# Substitutions in a nanobody against a Bordetella thioesterase domain-containing protein

Our target was a thioesterase domain-containing protein from Bordetella: MPDIPESNDWKRHDLGGFAGLVGPLYTRRTESGRAYAMRAESRHLNPAGIVHGGMIATLLDHALSALSWEAAGRVPCVSVQLDTQFYAPVQEGSLMVVQGRVKHRTGSMMFTSGEMTVDDQACASAQAVVKILMPAKPA

Our starting binder was this nanobody, numbered sequentially rather than by an antibody scheme: QVQLQESGGGLVQAGGSLRLSCVASGRTISDDLSVWFRQAPGKERKFVAAINDGGTNYAESVKGRFTISRDNAKNTVHLQMNSLKPEDTAVYYCHSLDEDTDEDYWGKGTQVTVSS

Every structure and binding effect here was computed, and none was measured.

## L33I

We began in the binder's CDR1, where Leu33 rested against the target's Met134. With isoleucine there, the complex was predicted to be less stable, so the starting sequence remained our working design. The variant had no reliable placement on the target. Both residues are equally large and hydrophobic, so isoleucine's branching near the backbone may have been the problem.

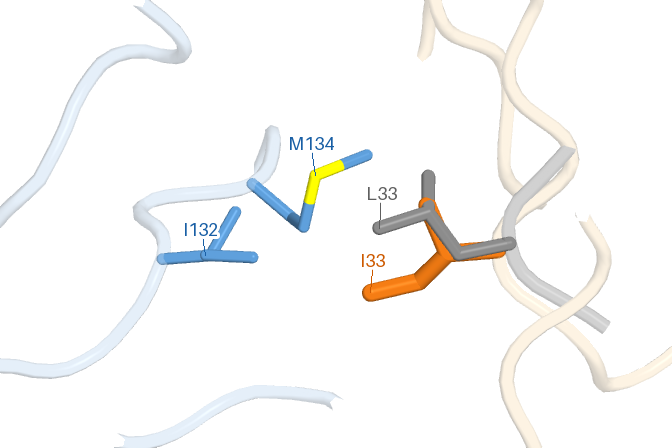
L33I beside Ile132 and Met134, with the old side chain gray, the new one orange and target residues blue. In every panel, a dashed line is a polar contact in that particular model; the text goes by what most predictions agree on, which may be fewer bonds.

## E99G

In CDR3, Glu99 lay against the target's Lys137 and formed a salt bridge with it. In the E99G variant, predicted recognition was poorer than in the working design. No clear binding geometry emerged, plausibly because glycine offered the lysine neither a charge nor a side chain.

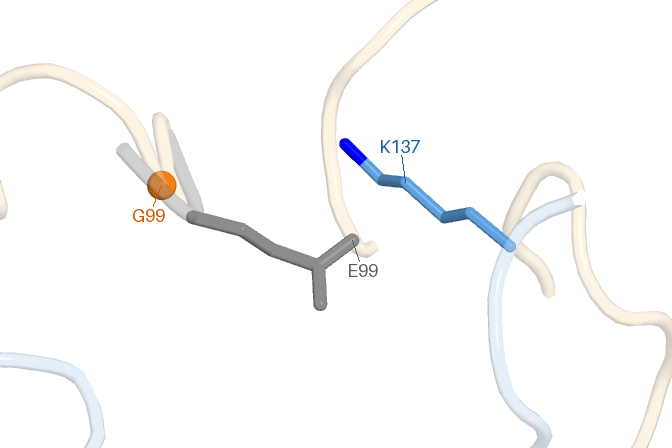
E99G laid onto the earlier design's pose, with target Lys137.

## G54H

Gly54, in CDR2, only grazed the target loop from Pro135 to Pro138. Modeling suggested that, upon G54H, the binder lost affinity. Its placement became uncertain, perhaps because a ring crowded this spot or because CDR2 needed glycine's backbone freedom.

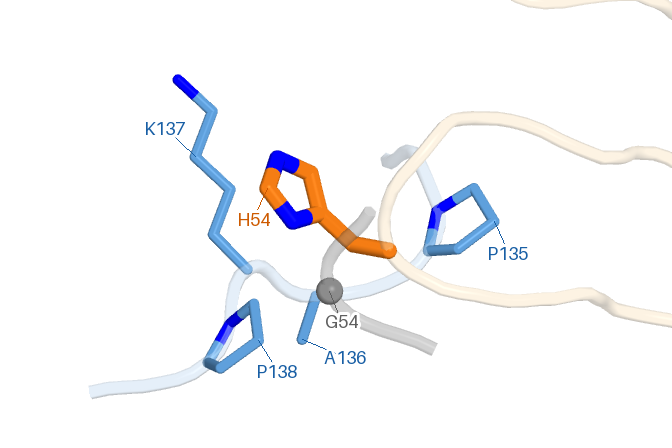
G54H beside target Pro135, Ala136, Lys137 and Pro138.

## D102S

Back in CDR3, Asp102 hydrogen-bonded to the target's Thr106 and Ser108, leaned on Thr106, and shared a backbone hydrogen bond with Gly107. Once the binder acquired D102S, the complex was expected to be less stable. No dependable pose was found. Serine can hydrogen-bond, but it probably lacked the reach or charge that suited these hydroxyls.

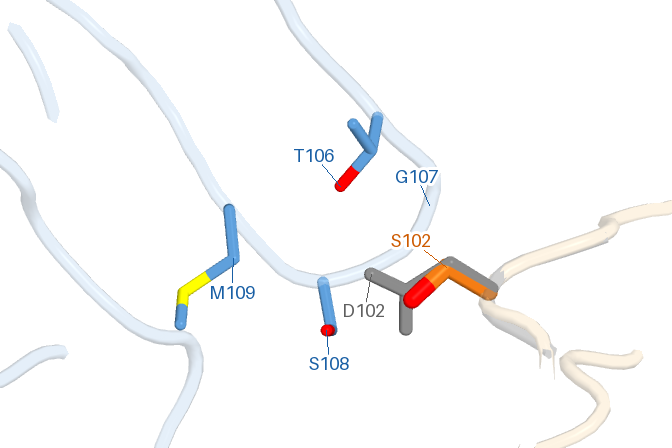
D102S overlaid on the earlier pose, with target Thr106 through Met109.

## G55P

Gly55, in CDR2, made only glancing contact with the target's Pro135. With proline in its place, modeled recognition fell below the working design's. The variant found no convincing orientation. Proline restricts the backbone, and it may have forbidden a turn that glycine allowed.

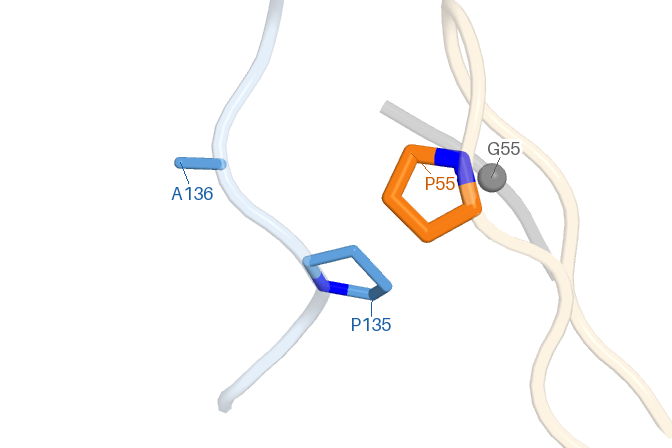
G55P laid onto the earlier pose, near target Pro135 and Ala136.

## L97K

Leu97, in CDR3, sat against the target's Gly107. Upon L97K, the calculations indicated a loss of affinity. They gave no trustworthy pose, but a likely reason was the cost of taking a charge out of water at a spot that had suited a nonpolar side chain.

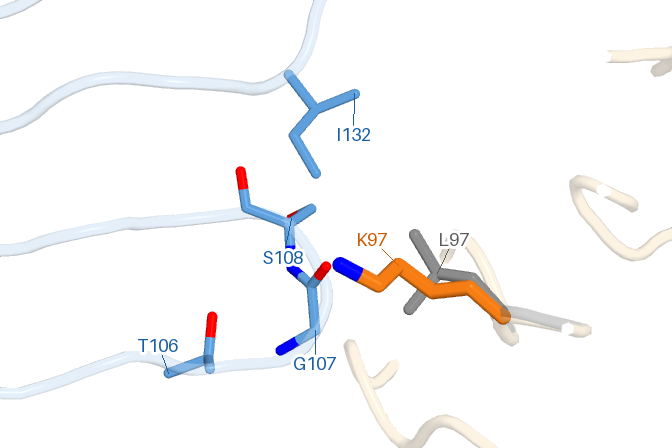
L97K overlaid on the earlier pose, with target Thr106, Gly107, Ser108 and Ile132.

## D102G

This substitution removed the side chain of the binder's Asp102, the hydrogen-bond partner of the target's Thr106 and Ser108. The computed complex was less stable. Its geometry was unresolved. Glycine could in principle have kept the backbone bond to Gly107, which suggested that the side chain mattered too.

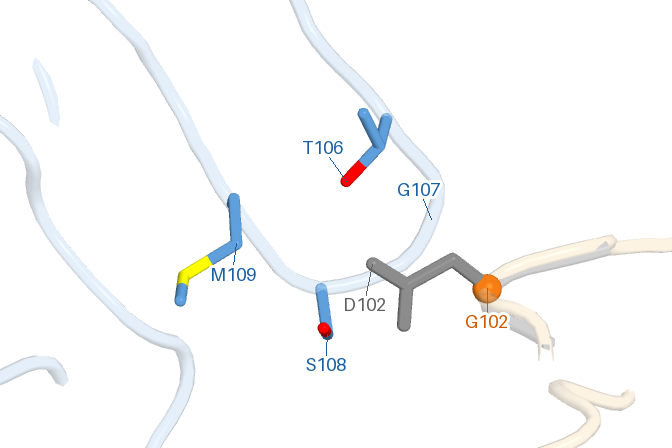
D102G placed on the earlier pose, beside target Thr106 through Met109.

## D102T

And what about threonine, a branched alcohol, where Asp102 had bonded to that same target loop? In the D102T variant, recognition was predicted to be poorer than in the working design. Again no pose could be trusted. Serine, glycine and threonine all lacked the carboxylate, the simplest explanation for their shared result.

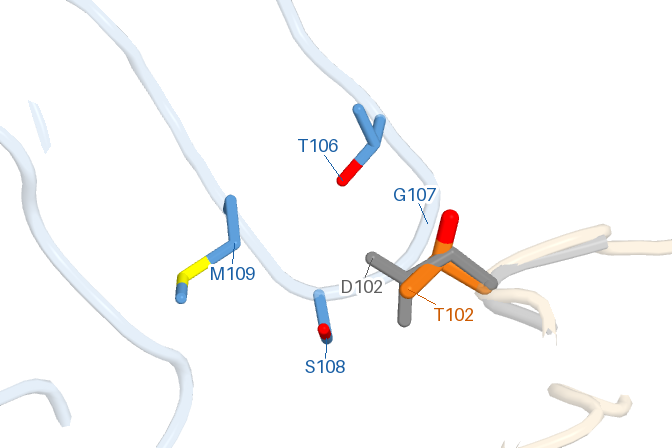
D102T laid onto the earlier pose, with target Thr106 through Met109.

## E99D

Here the binder's Glu99, salt-bridged to the target's Lys137, kept its charge but was shortened by one methylene. Modeling suggested that the binder lost affinity. The variant could not be placed with confidence. Charge alone was apparently not enough, and glutamate's reach may have mattered.

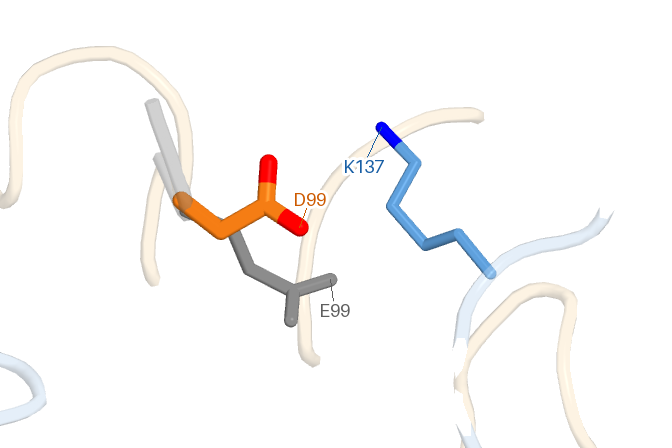
E99D beside target Lys137.

## N57L

Asn57, in CDR2, merely brushed the target's Pro76 and Met134. With leucine there, the complex was predicted to be far more stable, and N57L entered the working design.

Leu57 packed against the target's Pro135. Elsewhere, the binder gained packing of Asn52 on Pro135, Glu99 on Met134 and Asp102 on Ser108, while its Ala50 left Met134. A proline ring presents a nonpolar face, which probably suited leucine better than a polar amide.

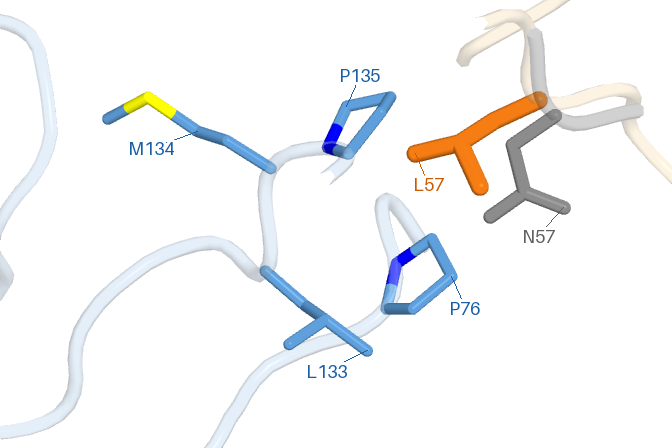
N57L among target Pro76, Leu133, Met134 and Pro135.

## N52H

Asn52, also in CDR2, now both rested on the target's Pro135 and hydrogen-bonded to its backbone. In the N52H variant, predicted recognition was far poorer than in the working design, so asparagine stayed. No credible pose remained. The bulkier ring may have been unable to reproduce the amide's hydrogen-bond geometry.

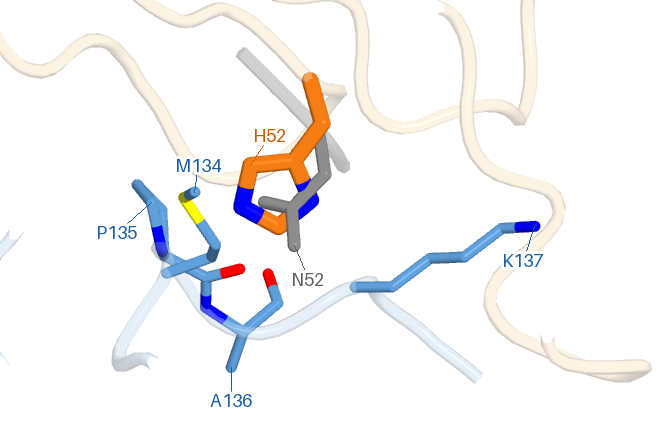
N52H beside target Met134 through Lys137.

## L33F

We returned to CDR1, where Leu33, in contact with the target's Met134, became phenylalanine. Modeling suggested a large gain in affinity, and the working design became N57L+L33F.

Phe33 kept the contact with Met134 and also reached the target's Ile132 and Pro135, while the binder's Asp53 regained its packing against Lys137. The broad aromatic ring probably covered this hydrophobic patch more fully than leucine or isoleucine could.

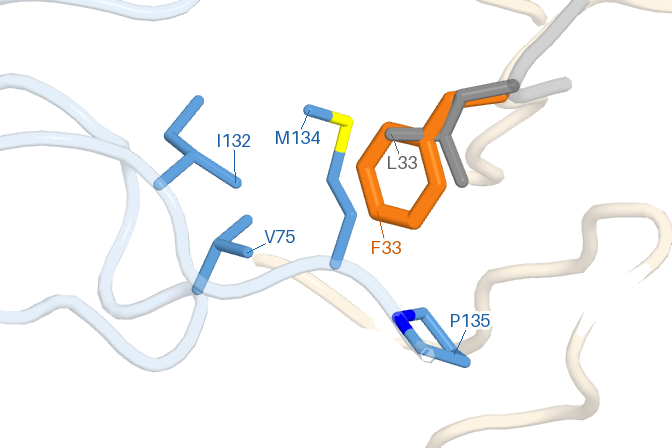
L33F among target Val75, Ile132, Met134 and Pro135.

## F33R

Next, arginine replaced Phe33, which had spanned the target's Ile132, Met134 and Pro135. The resulting complex was expected to be much less stable, and the working design kept phenylalanine.

The pose shifted. Arg33 touched the target's Val75 and Met134 and hydrogen-bonded to the backbone of Ala72, but lay near the like-charged Arg105. The binder's Ala50 and Asn52 picked up Met134, its Phe37 moved from Val75 to Arg74, and its Phe47 lost a backbone hydrogen bond to Gly73. Repulsion and the lost contacts probably outweighed the new ones.

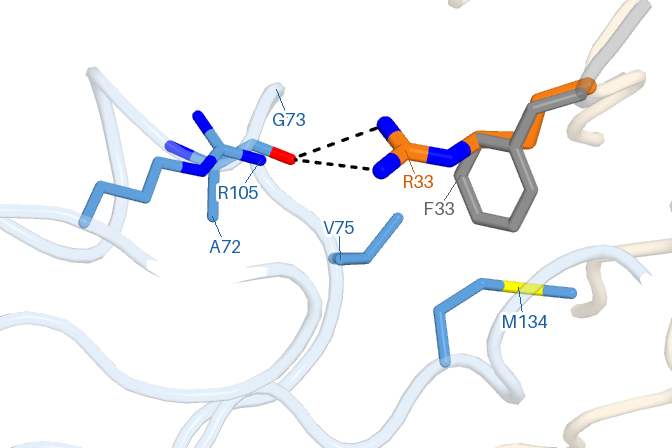
F33R with the old binder laid onto the new pose, near target Ala72, Gly73, Val75, Arg105 and Met134.

## G55P revisited

The binder's Gly55 still only skimmed the target's Pro135, and proline now replaced it on the N57L+L33F background. Modeled recognition was far poorer than in the working design, which stayed unchanged. Again there was no reliable pose. So light a contact hardly explained the loss, leaving backbone strain as the likelier cause.

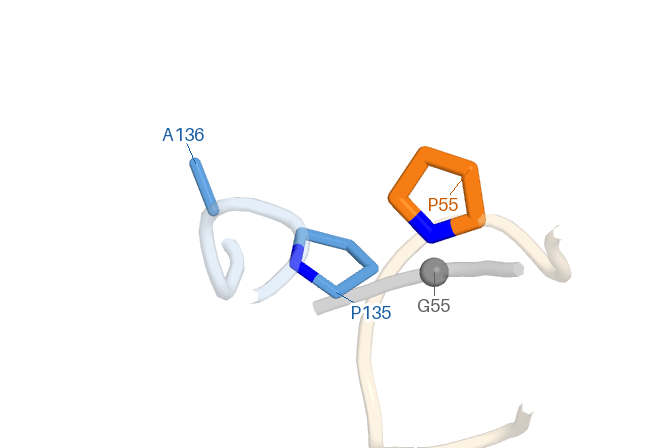
G55P beside target Pro135 and Ala136.

## N52D

This substitution kept the shape of the binder's Asn52, which bonded to the backbone of the target's Pro135, but made it an acid. Upon N52D, computed affinity dropped sharply, and the variant was set aside. Its placement was uncertain. A proline backbone can only accept hydrogen bonds, so swapping a donor amide for a carboxylate probably left acceptors facing each other.

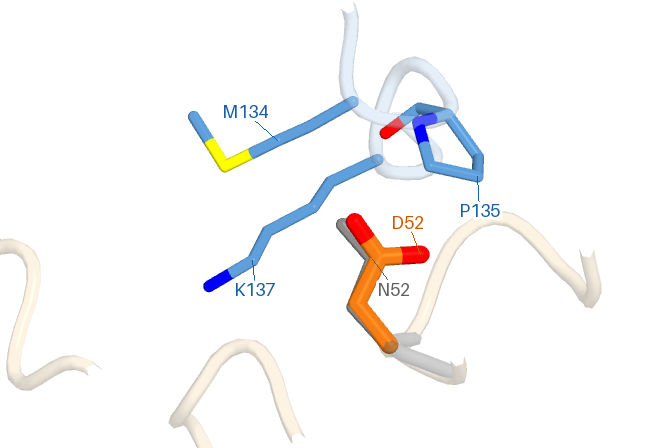
N52D overlaid on the earlier pose, with target Met134, Pro135 and Lys137.

## E99L

By now, Glu99 in CDR3 touched the target's Met134 as well as pairing with Lys137. With leucine there, the complex was predicted to be less stable, so glutamate stayed.

Leu99 still met Met134 but could not form the salt bridge. The binder's Asp53 paired with Lys137 instead, while its Asp31 lost a backbone hydrogen bond to that lysine. The replacement bridge apparently did not make up the difference.

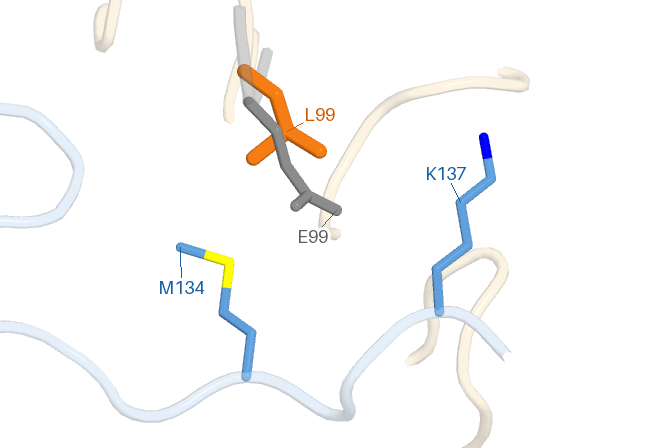
E99L beside target Met134 and Lys137.

## F33Q

Glutamine then replaced the binder's Phe33 over the target's Ile132, Met134 and Pro135. In the F33Q variant, predicted recognition was far poorer than in the working design. No firm pose emerged, and a flexible, polar amide was presumably a poor cover for this nonpolar patch.

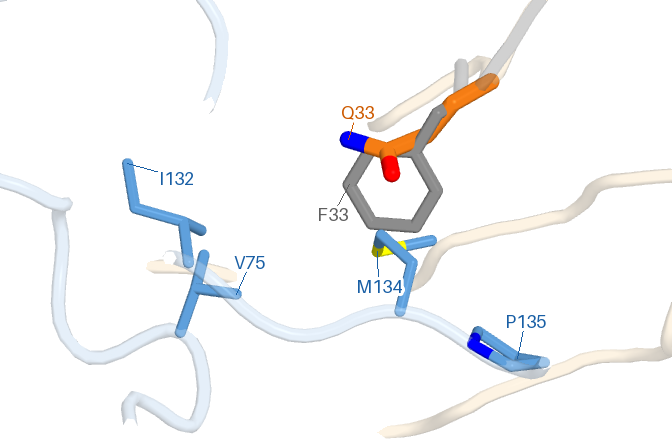
F33Q among target Val75, Ile132, Met134 and Pro135.

## What the predictions favored

The best design overall was N57L+L33F, predicted to bind far better than the start and through a confidently modeled interface: QVQLQESGGGLVQAGGSLRLSCVASGRTISDDFSVWFRQAPGKERKFVAAINDGGTLYAESVKGRFTISRDNAKNTVHLQMNSLKPEDTAVYYCHSLDEDTDEDYWGKGTQVTVSS

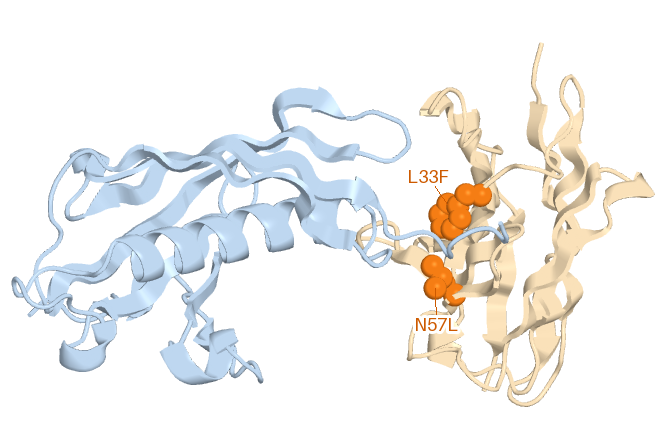
The whole final complex, with the target pale blue, the binder pale orange and the N57L+L33F side chains as orange spheres.

So what did this target want? The predictions favored hydrophobic cover for its Ile132, Met134 and Pro135, supplied by an aromatic ring at binder position 33 and leucine at 57. Around that patch, they favored specific polar partners on the binder: Asn52 as a donor to the backbone of Pro135, Glu99 as a long acid for Lys137, and Asp102 as a carboxylate for Thr106 and Ser108.

The binder's Leu97 lay against Gly107, Ser108 and Met134, and was preferred to lysine. Its framework residues Phe37 and Phe47 engaged the target loop from Gly73 to Pro76, although no substitution tested them.

The predictions argued against isoleucine, glutamine or arginine at 33, histidine or aspartate at 52, histidine for Gly54, and proline for Gly55. They also disfavored shortening the acid at 99, or removing the acid at either 99 or 102.